The target is an HTH hxlR-type domain-containing protein from unclassified Candidatus Micrarchaeota, possibly a single domain of it: MLGNNKWRLLQEISRLYVPDILEALQNKPMRFTDLKKICKSQKTLTQRLHSLEDCGMVTTEVHKEKKQKVTVLYTLTQKGKSAIEIAQNVTKLS

The starting binder is a nanobody (VHH): QVQLQESGGGLVQAGGSLRLSCAASGSISRDNIMGWYRQAPGKEREQVAGIFRRTTTYYADSVKGRFTISRDNDTVYLQMNSLKPEDTAVYYCAAWEREGASGTYEVKYWGQGTQVTVSS

Predicted complex (target, then binder):
Amino acid sequence: MLGNNKWRLLQEISRLYVPDILEALQNKPMRFTDLKKICKSQKTLTQRLHSLEDCGMVTTEVHKEKKQKVTVLYTLTQKGKSAIEIAQNVTKLS
Amino acid sequence: QVQLQESGGGLVQAGGSLRLSCAASGSISRDNIMGWYRQAPGKEREQVAGIFRRTTTYYADSVKGRFTISRDNDTVYLQMNSLKPEDTAVYYCAAWEREGASGTYEVKYWGQGTQVTVSS
Repeated sequence: MLGNNKWRLLQEISRLYVPDILEALQNKPMRFTDLKKICKSQKTLTQRLHSLEDCGMVTTEVHKEKKQKVTVLYTLTQKGKSAIEIAQNVTKLS
Repeated sequence: QVQLQESGGGLVQAGGSLRLSCAASGSISRDNIMGWYRQAPGKEREQVAGIFRRTTTYYADSVKGRFTISRDNDTVYLQMNSLKPEDTAVYYCAAWEREGASGTYEVKYWGQGTQVTVSS
């Protein structure tokens, strides 16, 4: 987590891979392995997803499967949807 | 290796409450699920509840509204309210881990089980 200042959310959105992760989730809920196509380092992807969850931009859904297995899907919260829309608008200011 | 130790089982009257705890010894991945299964005599083991990291929970339909799972680091709790004789079972703590980079989690660790008995 970056500092506890008024710019914290902006700083989180600006981290490497985060805008691309949020854009991917804008399309549909995704598994970890789907997001690994964007961020190939498992350690880094885990850190990014944990930060996004902690700041309320991403949440998860858990689906029970057969044979004692479960699937976890990452999804955008309403805050996450608003954040990526704002970030996309910033890219138009080039 | 991780070992899971349940506690809090026992005998309780129908309508009563129990709180189960499960503590993990050793290192569990932060990207894990912890939760509970139960097995009644003559029945297959069934999922009761699970929690991903510390926020996302899921429950079997038979316990929704009566049971609440929660988690503090590597300890998971199951608050069981409005207990019924049908809840009588051995309750097992379980921990899932992601298989590599997949989106699928499998149970990697089981507890020894704790008996819960609900009398009429």

The site spans strands and helices. The target's strands offer T60, V62, K64, V70 and V72 to the binder's side chains, and in the starting design the binder's CDR3 hydrogen-bonds to their backbone. On the helices, target F32 and T33 meet CDR3, while target H50, E53 and D54 form a polar patch facing CDR1 and CDR2. Numbering is sequential along each chain, with no antibody scheme applied. All structures and binding effects here are computed, and would need experiments to confirm them.

## Candidate 1: A101S

A101S, in CDR3, leaves predicted binding about the same as the start. Alanine rests against target F32 and K36 and shares a backbone hydrogen bond with T33. Serine keeps that bond and the K36 contact, but loses F32 and finds no partner for its hydroxyl. Either small residue seems adequate, and the starting design remains the running best.

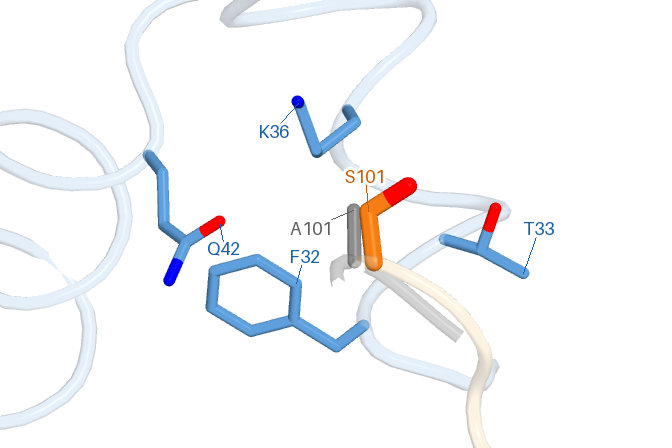
A101S beside target F32, T33, K36 and Q42, with the old side chain in gray, the new one in orange and target residues in blue. Throughout, dashed lines are the polar contacts of just the one model drawn; the text follows the consensus of the predictions, so the two can differ.

## Candidate 2: I33K

With I33K in CDR1, predicted binding is weaker. Isoleucine makes a hydrophobic contact with target V70, whereas the lysine cannot be placed reliably. A charged group is plausibly a poor neighbor for valine, though there is no dependable geometry to support that reading. The binder keeps I33.

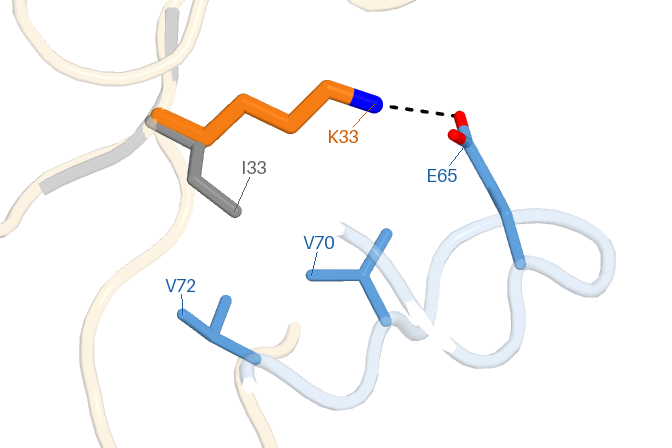
I33K, shown with target E65, V70 and V72.

## Candidate 3: Y58W

The CDR2 mutation Y58W comes out ahead in the prediction and becomes the running best. Both rings lie against target V62 and K64, so the partners are unchanged. The larger indole may cover the valine and the hydrocarbon stretch of the lysine more fully. The gain comes even though binder I33 loses contact with target V70, and binder T56 no longer nestles against target T60.

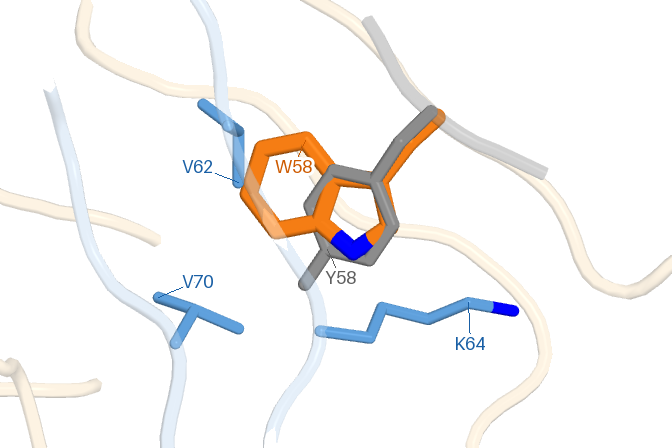
Y58W next to target V62, K64 and V70.

## Candidate 4: R98Y

Predicted affinity increases when R98Y is added in CDR3. Arginine leans on target F32. Tyrosine contacts both F32 and T33, and also hydrogen-bonds to the T33 backbone. A rigid ring with a polar tip probably suits this pairing of a phenylalanine and an accessible backbone. Some CDR3 contacts drop out, including backbone bonds to target V72 and Q68, but the running best is now Y58W/R98Y.

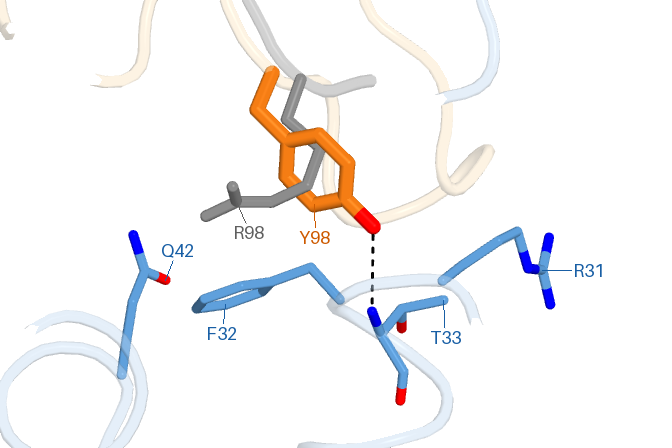
R98Y among target R31, F32, T33 and Q42.

## Candidate 5: Y105T

Y105T, further along CDR3, makes a far poorer predicted binder. Threonine preserves the backbone hydrogen bond to target V70 but loses the tyrosine's packing against V70 and V72. Other hydrophobic contacts go too, including binder Y98 with target F32, and new contacts elsewhere do not compensate. Backbone pairing alone appears insufficient here, so Y105 stays.

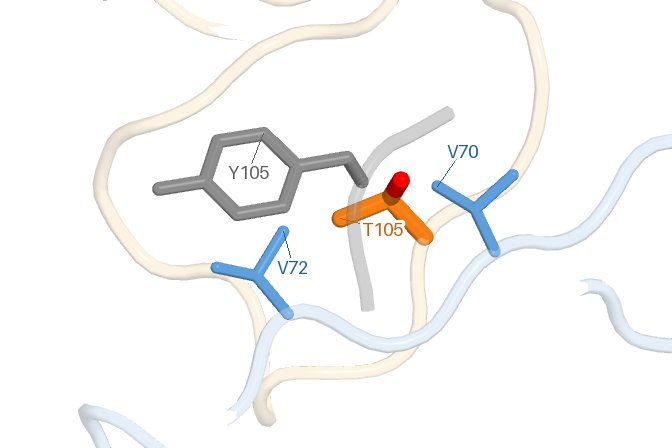
Y105T opposite target V70 and V72.

## Candidate 6: Y98S

Y98S falls behind the running best in the prediction. Serine has no lasting contact with the target, so CDR3 gives up the ring's contacts with target F32 and T33 and its bond to the T33 backbone. The loop regains backbone bonds to target V72 and Q68, but these apparently cannot replace the tyrosine, which is retained.

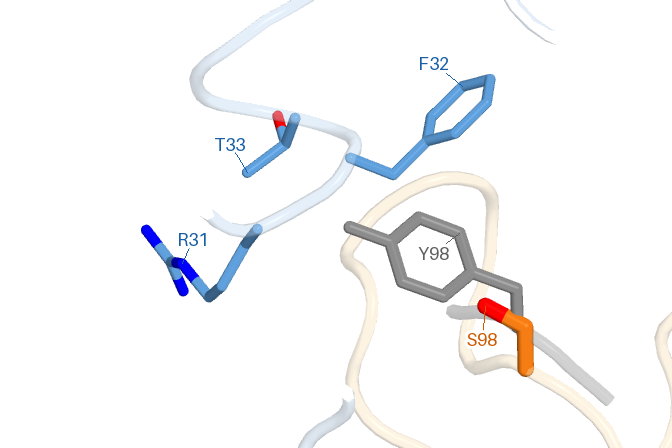
Y98S with target R31, F32 and T33.

## Candidate 7: T56S

Predicted affinity is essentially unchanged by T56S in CDR2. Both residues carry a hydroxyl and both hydrogen-bond to target T60. Removing the methyl group costs the contact with target V62, which therefore seems to contribute little. With nothing gained, the running best keeps threonine.

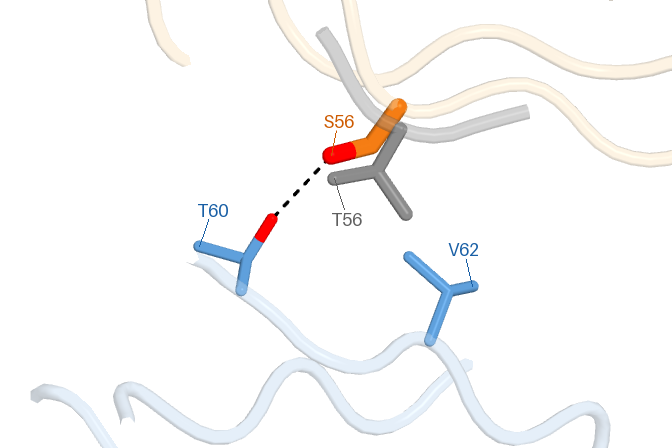
T56S alongside target T60 and V62.

## Candidate 8: Y105K

Predicted binding is much weaker with Y105K. The tyrosine covers target V70 and V72 while pairing with the V70 backbone, but the lysine's position is too uncertain to assign contacts. Together with the threonine result, this suggests that the two valines favor a broad, largely nonpolar partner. The mutation is dropped.

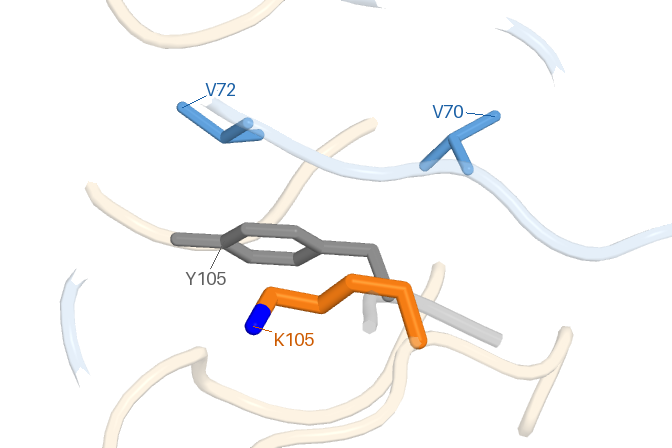
Y105K, shown with target V70 and V72.

## Candidate 9: Y98K

Y98K comes out far behind in the prediction and is not kept. Lysine only grazes target F32 and reproduces none of the tyrosine's interactions with T33. Binder I33 and W96 also lose contact with target V70, and a new salt bridge from binder E99 to target K69 does not rescue the design. The missing ring is a likely cause, though the contacts do not clearly explain why lysine costs more than serine.

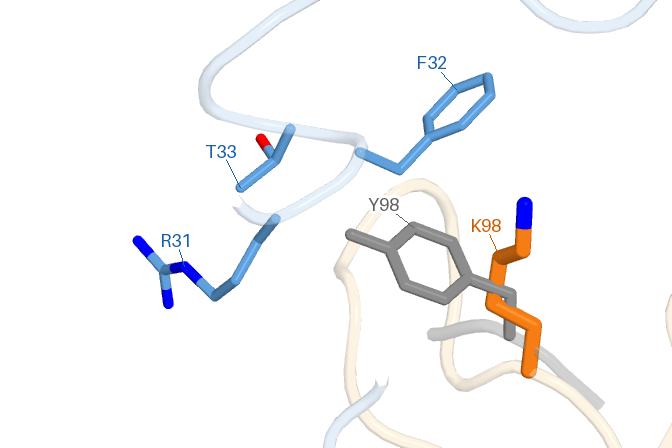
Y98K near target R31, F32 and T33.

## Candidate 10: G100H

G100H, in CDR3, gives a better predicted binder. Glycine has no side chain and only brushes target T33. Histidine sits against target F32 and hydrogen-bonds to K36 and Q42, while its backbone bonds to T33. An imidazole offers both a flat face and polar nitrogens, which probably suits this mixed surface. The running best becomes Y58W/R98Y/G100H.

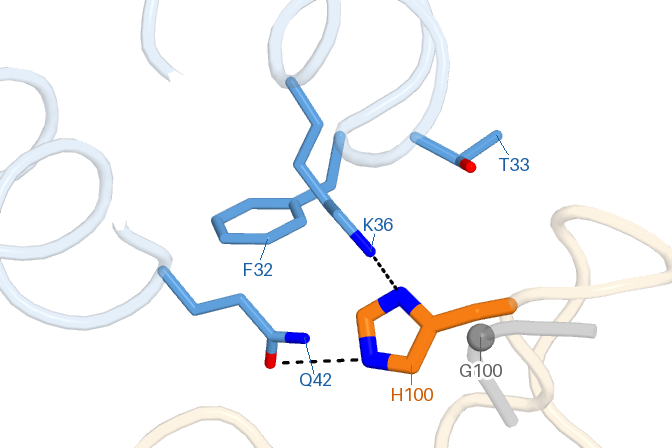
G100H among target F32, T33, K36 and Q42.

## Candidate 11: S102T

S102T finishes about level with the running best in the prediction. This CDR3 residue hydrogen-bonds to target R31 through its backbone, and threonine does the same. The added methyl group makes no new contact, which fits the neutral result. Serine stays.

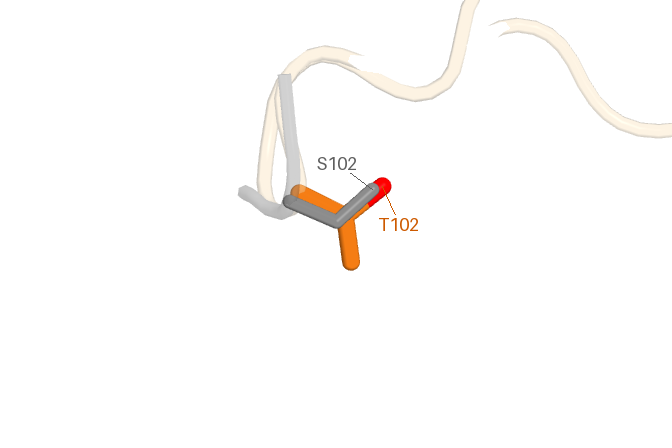
S102T, with no target residue near enough to be drawn.

## Candidate 12: G103E

Predicted affinity decreases sharply with G103E in CDR3. Glycine makes only glancing contact with target R31 and T33, whereas glutamate lies along R31 and forms a salt bridge with it. That looks attractive locally, but binder Y98 and H100 both lose target F32, and Y98 loses its bond to the target's T33 backbone. The side chain may be pushing the loop out of position. Glycine is retained.

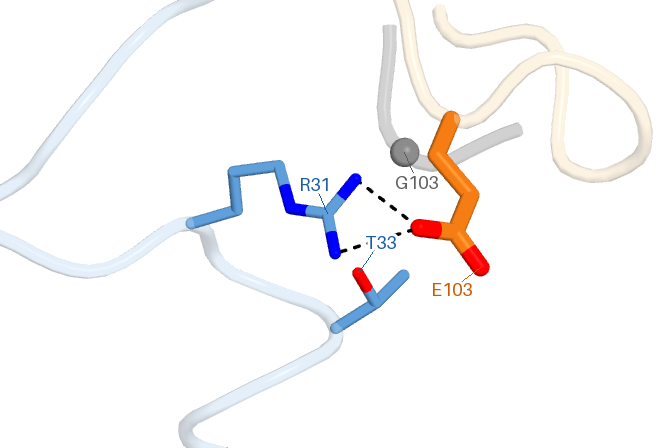
G103E beside target R31 and T33.

## Candidate 13: W96N

W96N, near the start of CDR3, weakens predicted binding and is set aside. Tryptophan both hydrogen-bonds to the backbone of target Q68 and rests on V70. Asparagine can also donate a hydrogen bond, but seems too short for this gap and scarcely reaches either residue. The backbone bond from binder H100 to target T33 disappears as well.

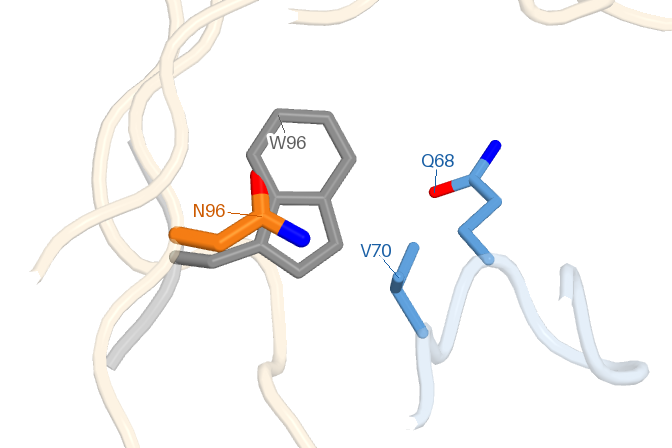
W96N with target Q68 and V70.

## Candidate 14: G103R

The G103R design is a much poorer predicted binder than the running best. Where glycine hardly meets the target, arginine gains a hydrogen bond to target T33 and a salt bridge with D34, but brings its positive charge against R31. As with glutamate, binder Y98 and H100 come off target F32, and Y98 loses its bond to the target backbone. Opposite charges cause the same losses, so added bulk or the loss of glycine's backbone freedom is a likelier cause than charge. G103 stays.

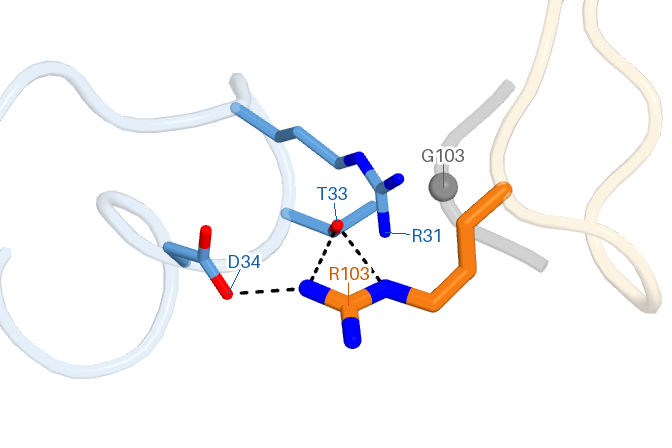
G103R next to target R31, T33 and D34.

## Candidate 15: F52W

With F52W in CDR2, predicted binding is stronger. Phenylalanine contacts target T60 and V72. Tryptophan keeps both, extends to V62 and hydrogen-bonds to T60, which a phenyl ring cannot do. Binder T56 loses its own bond to target T60, so that bond effectively changes hands, and the wider coverage of the strands may be the real gain. F52W joins the running best.

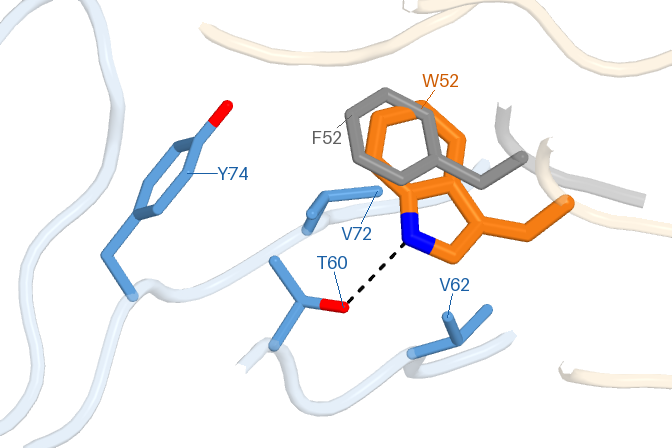
F52W among target T60, V62, V72 and Y74.

## Candidate 16: Y98Q

Y98Q brings a large decrease in predicted affinity and is discarded. Glutamine only skims target F32 and T33, without the tyrosine's bond to the T33 backbone. Nearby, binder H100 loses its contact with target F32 and its hydrogen bond to Q42. This suggests that the tyrosine helps position its neighbor as well as making contacts of its own.

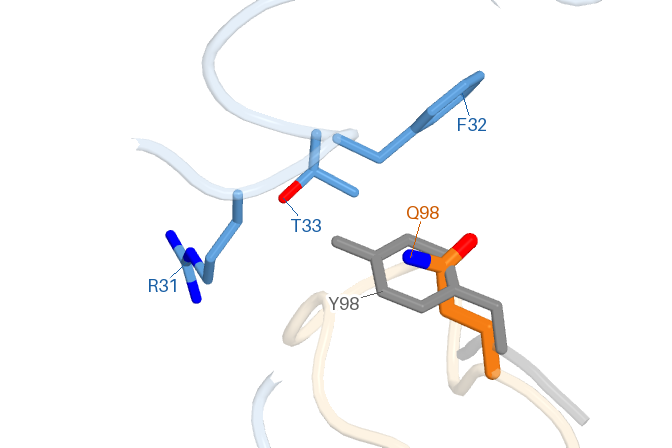
Y98Q beside target R31, F32 and T33.

## The final design

The overall best is F52W/Y58W/R98Y/G100H. It comes out far ahead of the start in the prediction, and its interface is modelled with confidence.

Its sequence is: QVQLQESGGGLVQAGGSLRLSCAASGSISRDNIMGWYRQAPGKEREQVAGIWRRTTTWYADSVKGRFTISRDNDTVYLQMNSLKPEDTAVYYCAAWEYEHASGTYEVKYWGQGTQVTVSS

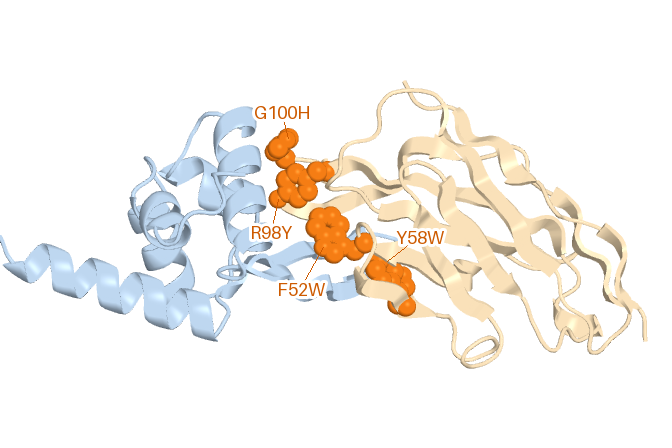
The whole final complex, with the target in pale blue, the binder in pale orange and the side chains that differ from the start as orange spheres.

## What this target wants

The predictions favor aromatic side chains on two patches. On the strands, binder W52 covers target T60, V62 and V72, and binder W58 lies against target V62 and K64. Tryptophan beats the smaller ring at both positions. Binder W96 and Y105 meet target V70, each combining ring contact with a hydrogen bond to the target backbone. Shortening these two to polar residues is disfavored, as is lysine at binder position 33 or 105.

Around target F32 and T33, the predictions favor rings that can also hydrogen-bond. Tyrosine at binder position 98 does better than arginine, serine, lysine or glutamine, and histidine at 100 adds contact with target F32 and a bond to Q42. Binder position 103 is best left as glycine on this evidence, since both charged replacements gain a salt bridge while costing those rings their hold on target F32.

Conservative swaps at binder positions 56, 101 and 102 make little predicted difference. Binder R30, D31 and R53 engage the target's H50, E53 and D54 patch, and binder E106 pairs with target K69, but none is varied, so their importance is untested. Overall, the predictions favor broad aromatic coverage of the target's valines and F32, and disfavor trading that coverage for a new charge pair.